Supplementary Note: Sequential residue replacements in a 67-residue minibinder directed at a clathrin heavy chain domain

The target was the clathrin heavy chain linker core motif domain-containing protein from a eukaryote, modelled as the chain below.

Target sequence: DFFGSLSVEDSLECLRAMLSANIRQNLQICVQVASKYHEQLTTQALTELFESFKSFEGLFYFLGSIVNFSQDPEVHFKYIQAACKTGQIKEVERICRESNCYDPERVKNFLKEAKLTDQLPLIIVCDRFDFVHDLVLYLYRNNLQKY

Starting binder sequence: NPPSSESKREMASILLKMFDRNREEVAEIISELMGLSPEDVEAYFEEHYEIYKDMVRSLVSSSSRSQ

This is the structural model for those sequences.
Amino acid sequence: DFFGSLSVEDSLECLRAMLSANIRQNLQICVQVASKYHEQLTTQALTELFESFKSFEGLFYFLGSIVNFSQDPEVHFKYIQAACKTGQIKEVERICRESNCYDPERVKNFLKEAKLTDQLPLIIVCDRFDFVHDLVLYLYRNNLQKY
Amino acid sequence: NPPSSESKREMASILLKMFDRNREEVAEIISELMGLSPEDVEAYFEEHYEIYKDMVRSLVSSSSRSQ
């Protein structure tokens, strides 16, 4: 593959150029390249690349290709964020329920601020990690609006 | 849009289990938040717990997706 012969710096610049030129046309191949060469290019650099173009869809698919094999808490957290921003709520639920690699308080606080229409991810995290006070307070505020 | 019926059922199930498991802690937190006696909190919790149970029961009873 073309990227297999490039240096790390040149590969990242090529990906940047492709996204700059036409992100809609080039996103899928940039994601495929990122997924294939993530160990050489580093997950951090690739995450920053997709974030610099506000391509949360690209970030979602890239991190999704590695999240099940990574134990890096930052990968899991960034994947949750990207999934939330792209409306991929089933993946948010799955990671919240199944991953052992995220910081529970960090994810809890992010989900509270994300204002998702589906509150199941937040409830899953609170139940899983026994954030009883936060959950009761959350429901108390919502129950003040009850009927 | 609001959560799916499946999502609502799972939320209700988790909430019921968690509150039942932590009933005394939940009551204590609510009494502090609302300034209520423990006896008043028990009555309040029972009322709201039954409301959640009724909501779950209602979702299960309307098994058809008539939309």
């Amino acid at each position: 593959d073309f990227f297999g012969s490039l240096s790390v710096e040149d590969s990242l610049e090529c990906l940047r150029a492709m996204l700059s030129a036409n992100i809609r046309q080039n996103l899928q191949i940039c994601v495929q390249v990122a997924s294939k060469y993530h160990e050489q290019l580093t997950t951090q650099a690739l995450t920053e690349l997709f974030e610099s173009f506000k391509s949360f869809e690209g970030l979602f698919y890239f991190l999704g290709s590695i999240v099940n094999f990574s134990q890096d808490p930052e990968v899991h957290f960034k994947y949750i964020q990207a999934a939330c921003k792209t409306g991929q709520i089933k993946e948010v639920e799955r990671i919240c329920r199944e991953s052992n690699c995220y910081d529970p308080e960090r994810v809890k606080n992010f989900l509270k601020e994300a204002k998702l229409t589906d509150q199941l991810p937040l409830i899953i995290v609170c139940d899983r990690f026994d954030f009883v006070h936060d959950l009761v307070l959350y429901l108390y505020r919502n129950n003040l609006q009850k009927y | 849009n609001p959560p799916s019926s499946e999502s609502k059922r799972e939320m209700a199930s988790i909430l019921l289990k968690m509150f039942d498991r932590n009933r005394e802690e939940v009551a204590e937190i609510i009494s502090e938040l609302m300034g209520l006696s423990p006896e008043d909190v028990e009555a309040y919790f029972e009322e709201h717990y039954e409301i959640y149970k009724d909501m779950v029961r209602s979702l299960v009873s309307s098994s058809s997706r008539s939309q």

All structures and binding outcomes described here were computed from predicted interfaces; none has been measured in an experiment.

The first step combined two replacements in the starting binder, L33→N in helix 1 and I51→L in helix 2. Predicted binding was essentially unchanged, and the starting sequence remained the reference. Neither the starting binder nor the variant was placed dependably against the target, so no contacts could be compared. L33→N exchanged a nonpolar side chain for a polar one, whereas I51→L kept a nonpolar side chain of similar size. With no reliable interface to inspect, the result says little about either position.

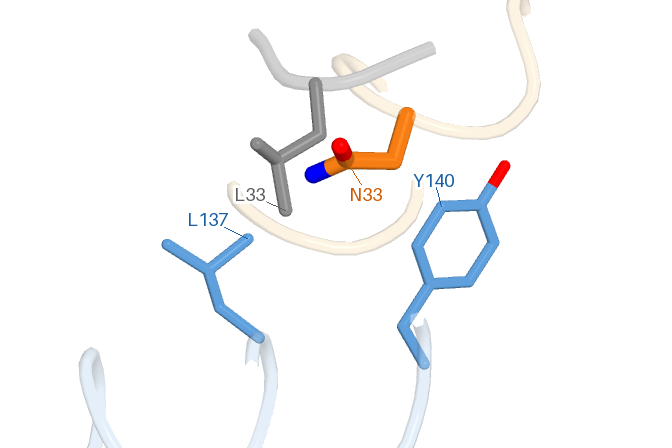
Close-up of L33→N with target residues L137 and Y140; the old side chain is gray, the new one orange and the target blue. In every panel, a dashed line is a polar contact in that particular model; the text follows the consensus of the predictions, so the two can differ.

The second step introduced S7→R and E25→R, both in helix 1 of the binder. Predicted binding improved, and this variant became the reference. It now had a dependable modelled pose. R7 formed salt bridges with target residues E93 and D118 and lay against D118 and L120, although it also sat near the positively charged K90. R25 formed a salt bridge with D130 and rested against V132. A likely reason for the gain is that positive side chains suited the acidic residues on this part of the target. The replacements were made together, so their contributions cannot be separated.

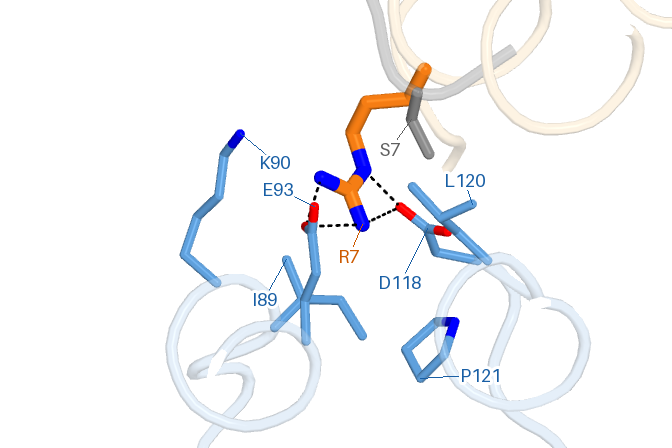
Close-up of S7→R with target residues I89, K90, E93, D118, L120 and P121.

Next, P3→K was combined with I30→V, again in helix 1. The variant ranked lower than the reference and was not carried forward. In the reference, P3 lay against the target's D118, and I30 made only a glancing contact with V136. The variant had no dependable pose in which to look for replacements of those contacts. The shorter V30 may have reached V136 less well than isoleucine, but this is only an inference. A lysine near D118 might have been expected to help, so the contacts do not fully explain the decline.

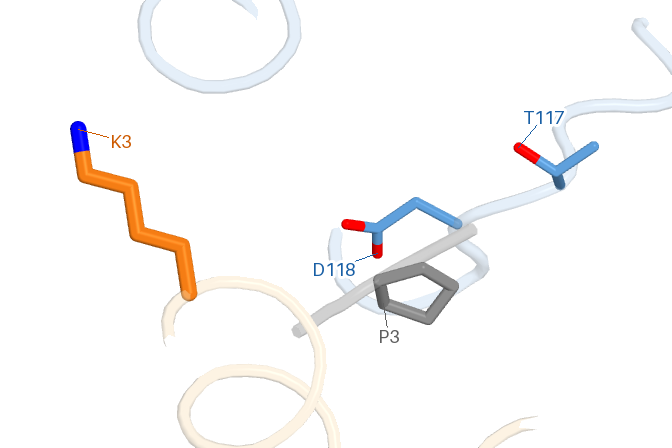
Close-up of P3→K, with the variant laid onto the earlier design's pose, and target residues T117 and D118.

The following step tested R7→F and E32→D in helix 1. Predicted binding was greatly reduced, and the reference stayed as it was. R7 had been joined to E93 and D118 by salt bridges and had also touched L120, while E32 had made no steady contact with the target. Phenylalanine is large and nonpolar but carries no charge, so it could not have restored the salt bridges. That probably contributed to the loss, although E32→D was present too and the variant was not placed dependably.

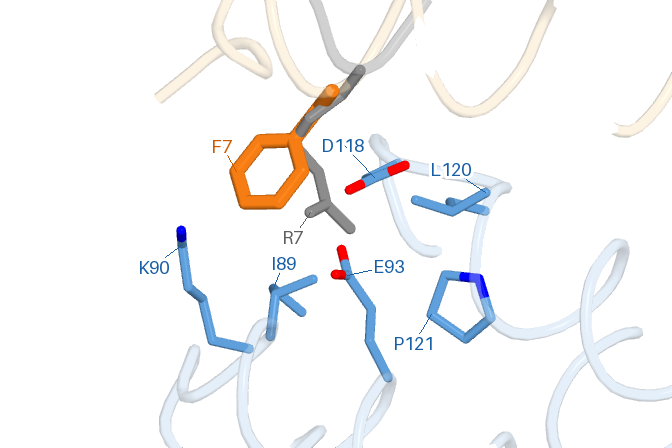
Close-up of R7→F with target residues I89, K90, E93, D118, L120 and P121.

M11→E in helix 1 and H48→Q in helix 2 came next. The modelled interface improved, and the pair was carried into the reference. M11 had rested against Q119, L120 and I123. E11 instead touched I123 and Y138 and formed a hydrogen bond to Y138. Q48 gained a contact with L139, where H48 had made none that was steady. Elsewhere, K17 acquired a salt bridge with D127 and M18 met V136, while a backbone hydrogen bond from N1 to T117 and the contact of L15 with I123 were lost. E10 was also no longer crowded by the similarly charged E93. The polar contact with Y138 offers a plausible reason for the gain, but the two replacements were not tested apart.

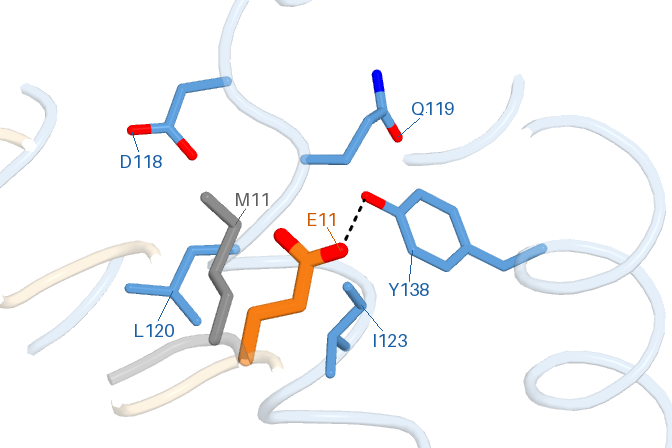
Close-up of M11→E with target residues D118, Q119, L120, I123 and Y138.

Two larger side chains were then placed in helix 1 through E10→F and I14→W. Predicted binding fell sharply, and neither replacement was kept. In the reference, E10 formed a salt bridge with the target's R97 and lay against L120, while I14 touched I123 and D127. No dependable pose was found for the variant. F10 could not have paired with R97 by charge, which is one likely cause of the decline. The greater bulk of W14 may also have mattered, but the result does not distinguish the two.

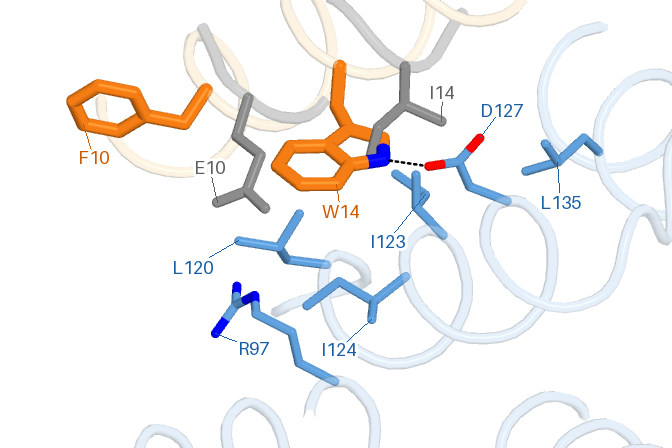
Close-up of I14→W and E10→F with target residues R97, L120, I123, I124, D127 and L135.

The next step paired K17→R in helix 1 with R57→E in helix 2. The variant ranked higher and became the reference. Its visible contacts changed little: R17 kept the salt bridge that K17 had made with D127, and residue 57 made no steady target contact before or after. M18 even lost its contact with V132. Lysine and arginine are both positively charged, which explains why the link to D127 could persist, but not why the prediction improved. The contacts leave that question open.

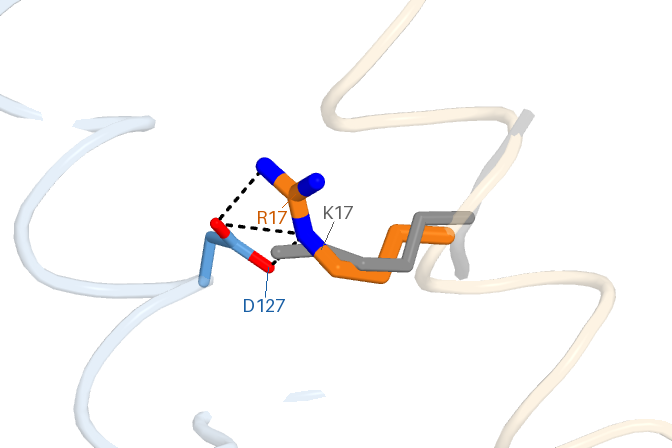
Close-up of K17→R with target residue D127.

Four helix 1 replacements followed together: E10→R, F19→Y, L33→A and M34→L. Predicted binding was greatly reduced, so the reference was retained. There, E10 formed a salt bridge with R97 and touched L120, F19 lay against L139, L33 contacted L137 and Y140, and M34 also met Y140. The variant lacked a dependable pose. E10→R would have set a positive side chain facing the positive R97, a probable source of trouble. The smaller A33 may have given up nonpolar contact as well, but the effects of the four replacements cannot be separated.

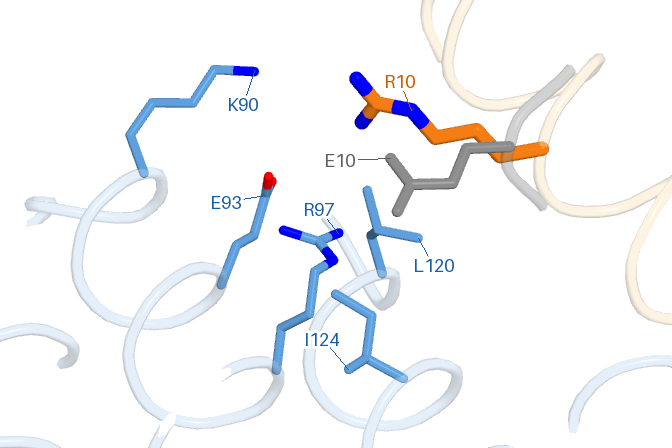
Close-up of E10→R with target residues K90, E93, R97, L120 and I124.

R9→I in helix 1 and D40→E in helix 2 were introduced together at the next step. The modelled interface improved, and both were carried forward. Neither residue made steady contact with the target in either version. The visible gains lay elsewhere, with E10 now touching I124 and I14 touching L135. A small adjustment of the binder could account for these additions, but the contacts do not show how the replacements would have caused it.

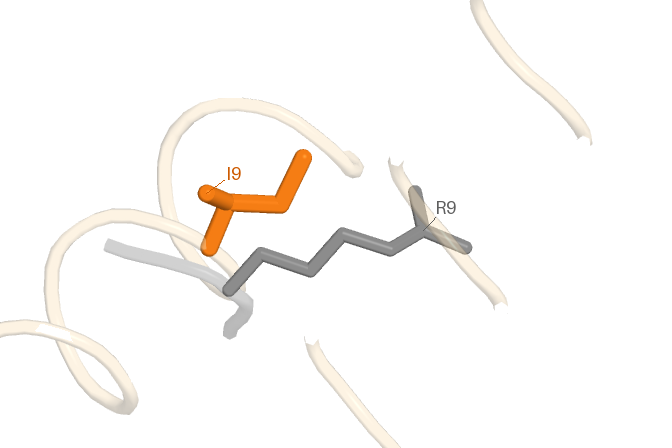
Close-up of R9→I, with no target residue close enough to be drawn.

N22→Y in helix 1 was then tested with D54→R in helix 2. Predicted binding was about the same, and the reference did not change. N22 had rested against the target's V132. Y22 kept that contact, added one with D130 and formed a hydrogen bond to D130. The tyrosine's aromatic ring and polar hydroxyl plausibly suited a site with both a nonpolar and an acidic residue. Even so, the richer contacts brought no clear predicted gain, and residue 54 made no steady target contact in either form.

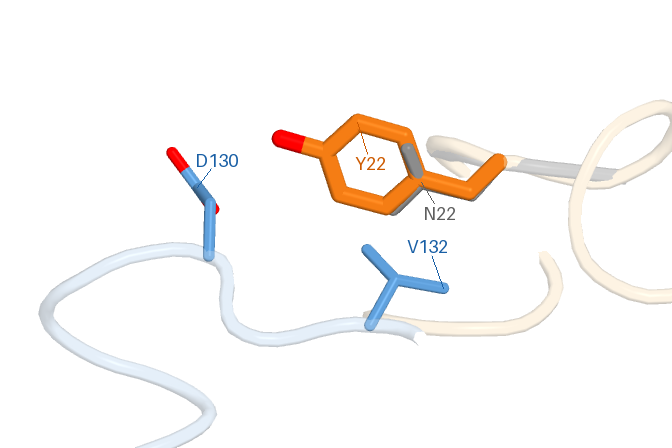
Close-up of N22→Y with target residues D130 and V132.

The next variant carried R7→E and E11→D, both in helix 1. It ranked far lower and was set aside. R7 had formed salt bridges with E93 and D118 and touched L120; E11 had rested against I123 and Y138, with a hydrogen bond to Y138. The variant's pose was not dependable. R7→E would have brought a negative side chain towards two negative target residues, so charge repulsion is a likely contributor. E11→D kept the charge on a shorter side chain, but its separate effect is unknown.

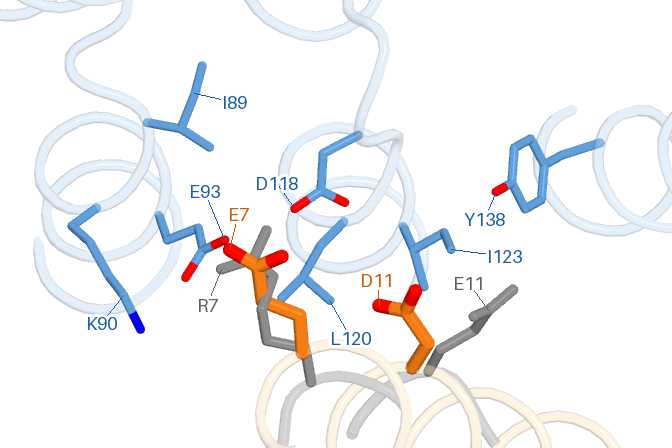
Close-up of R7→E and E11→D with target residues I89, K90, E93, D118, L120, I123 and Y138.

In the following step, I29→R and M34→K replaced two nonpolar side chains of helix 1 with positively charged ones. The result was a large drop in predicted binding, and the reference was kept. I29 had lain against H133 and V136 on the target, and M34 against Y140. The variant had no dependable pose. Placing charge where nonpolar side chains had met V136 and Y140 probably weakened the fit, though the two positions were changed together.

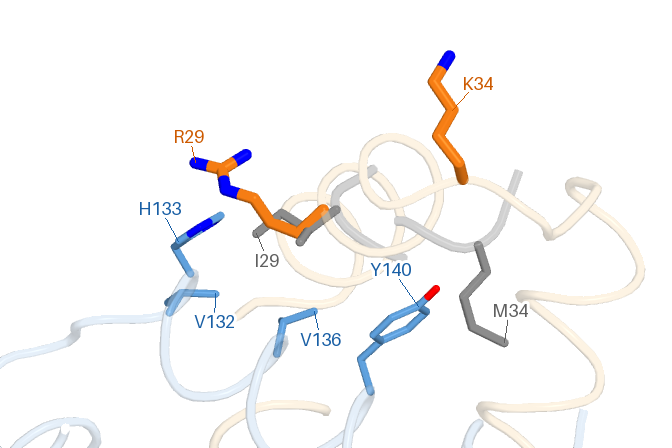
Close-up of I29→R and M34→K with target residues V132, H133, V136 and Y140.

P3→D, N22→Y and I30→L in helix 1 were combined with A43→R in helix 2. Predicted binding improved, and all four replacements entered the reference. D3 made a slight contact with the positively charged K90. Y22 again touched D130 and V132 and formed a hydrogen bond to D130. L30 rested against V136, which I30 had only grazed, while residue 43 had no steady target contact in either form. Better nonpolar contact at position 30 may have helped. Since N22→Y had left the prediction unchanged when paired with D54→R, the gain cannot be assigned to the tyrosine alone.

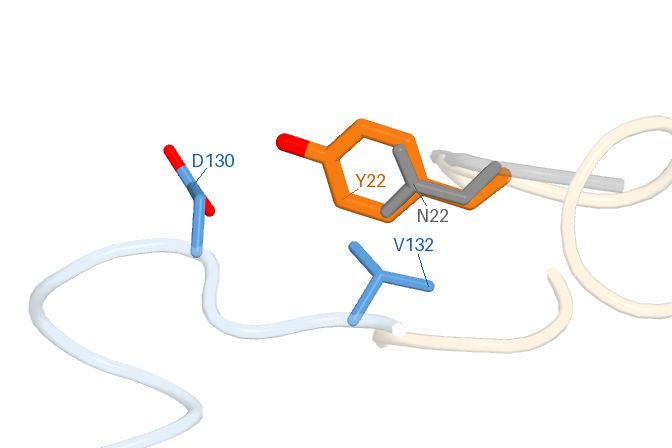
Close-up of N22→Y, here in the four-replacement variant, with target residues D130 and V132.

The next pair was S5→P in helix 1 and Y52→L in helix 2. Predicted binding was reduced, and the reference was unchanged. Y52 had lain against L139, whereas L52 made no steady target contact. Hydrogen bonds from Y44 and Q48 to N143 were also lost, and a new contact between P2 and D118 did not offset the decline. Leucine's smaller side chain may have left L139 less well covered. Residue 5 had no steady target contact before or after, but an indirect effect of the proline cannot be excluded.

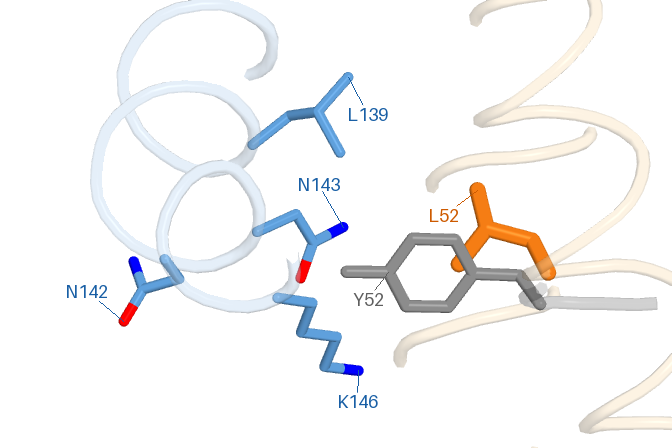
Close-up of Y52→L with target residues L139, N142, N143 and K146.

R7→H and M34→F, both in helix 1, were then tried together. The variant ranked lower, and neither replacement was adopted. R7 had formed salt bridges with E93 and D118, despite its proximity to K90, and had touched L120. H7 kept the contact with L120 and formed a hydrogen bond to D118, but made no salt bridge. F34 remained against Y140, as M34 had been, and P2 gained contact with D118. The weaker charge pairing of histidine is a reasonable explanation for the decline, though not an isolated one.

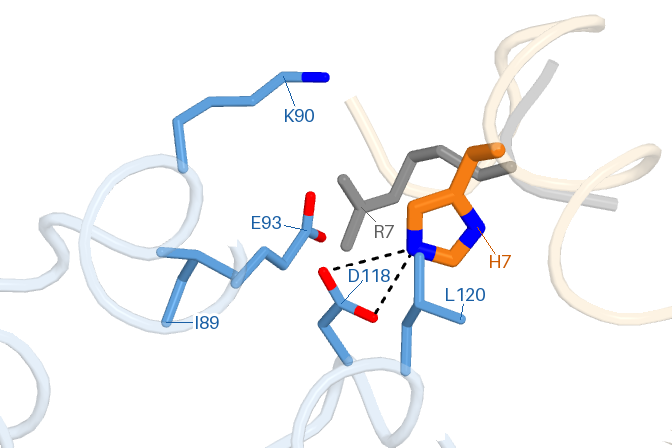
Close-up of R7→H with target residues I89, K90, E93, D118 and L120.

Four helix 1 replacements came next: R7→E, E11→N, R25→Y and L33→V. Predicted binding was far lower, and the reference was retained. This time the variant had a readable pose, but it had shifted. E7 sat near the similarly negative D118 in place of the salt bridges made by R7. N11 touched L139 and N143, losing E11's contacts with I123 and Y138 and its hydrogen bond to Y138. E10 lost its salt bridge with R97. By contrast, Y25 still met V132, and V33 still met L137 and Y140. Repulsion between E7 and D118 probably contributed to the shift, although the four replacements cannot be disentangled.

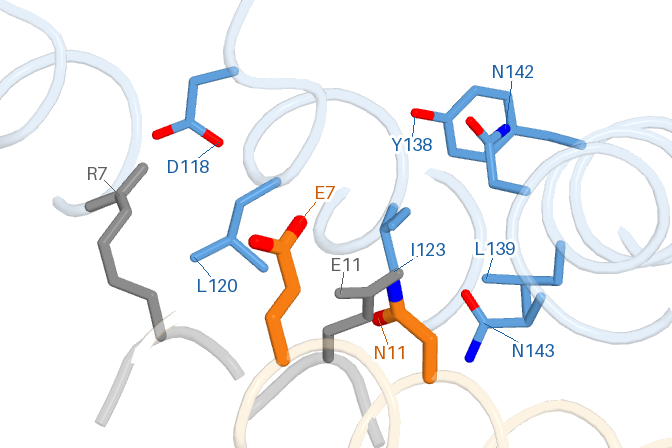
Close-up of E11→N and R7→E with target residues D118, L120, I123, Y138, L139, N142 and N143.

F19→L in helix 1 and I51→E in helix 2 formed the next step. Predicted binding was unchanged in any meaningful way, and the pair was not carried forward. L19 stayed against L139, as F19 had been. E51 formed a salt bridge with K146, where I51 had made no steady contact. E11 also gained a hydrogen bond to N142, M18 met V132 and Y44 met L139. Leucine could evidently maintain nonpolar contact at position 19, yet the contacts do not explain why the several additions brought no predicted benefit.

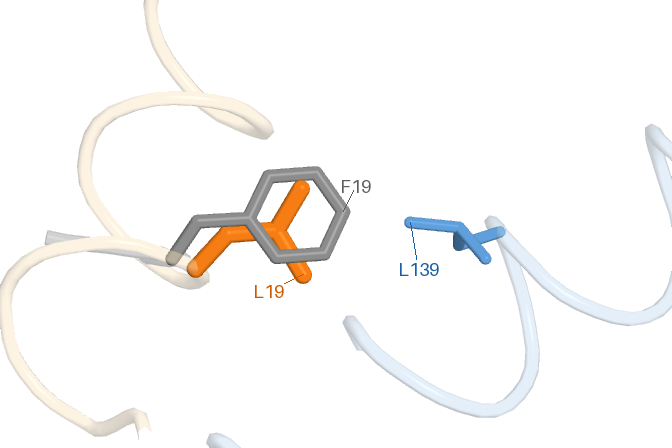
Close-up of F19→L with target residue L139.

The highest-ranked binder overall was therefore the reference established by P3→D, N22→Y, I30→L and A43→R, built on the earlier accepted replacements. Its predicted binding was far better than that of the starting sequence, and its modelled interface was confident.

Final binder sequence: NPDSSERKIEEASILLRMFDRYRERVAEILSELMGLSPEEVERYFEEQYEIYKDMVESLVSSSSRSQ

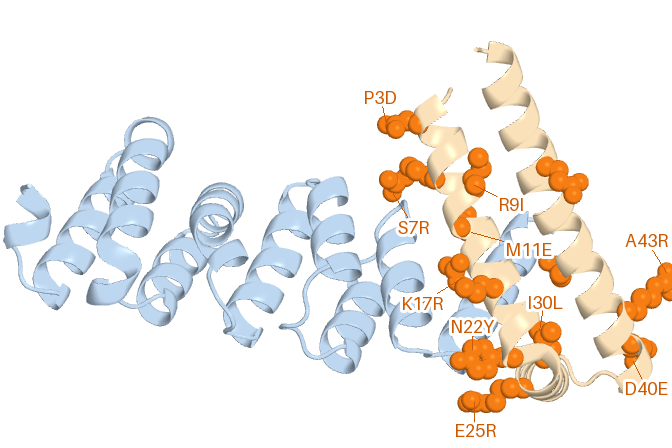
The whole final complex, with the target pale blue, the binder pale orange and the side chains that differ from the start shown as orange spheres.

Taken together, the predictions favor a binder whose helix 1 carries most of the interface and matches the charges of the target. Position 7 called for arginine, facing E93 and D118: phenylalanine, histidine and glutamate all accompanied lower rankings, though always beside other replacements. Position 10 favored glutamate, facing R97, and position 17 a positive side chain, facing D127. Glutamate at position 11 suited I123 and Y138, but its separate value was not isolated. Tyrosine at position 22 made good contacts with D130 and V132 without a proven benefit of its own.

Nonpolar side chains were favored along the rest of this face. I14 met I123, I124 and D127; I29 and L30 met V136; and L33 and M34 met Y140. Position 19 accepted phenylalanine or leucine against L139. From helix 2, Y52 covered L139, while Y44 and Q48 formed hydrogen bonds to N143. The patterns to avoid are negative charge at position 7, loss of the negative charge at position 10, and positive charge at positions 29 and 34 together. Added contacts alone were not a reliable guide, because some variants gained them without ranking higher.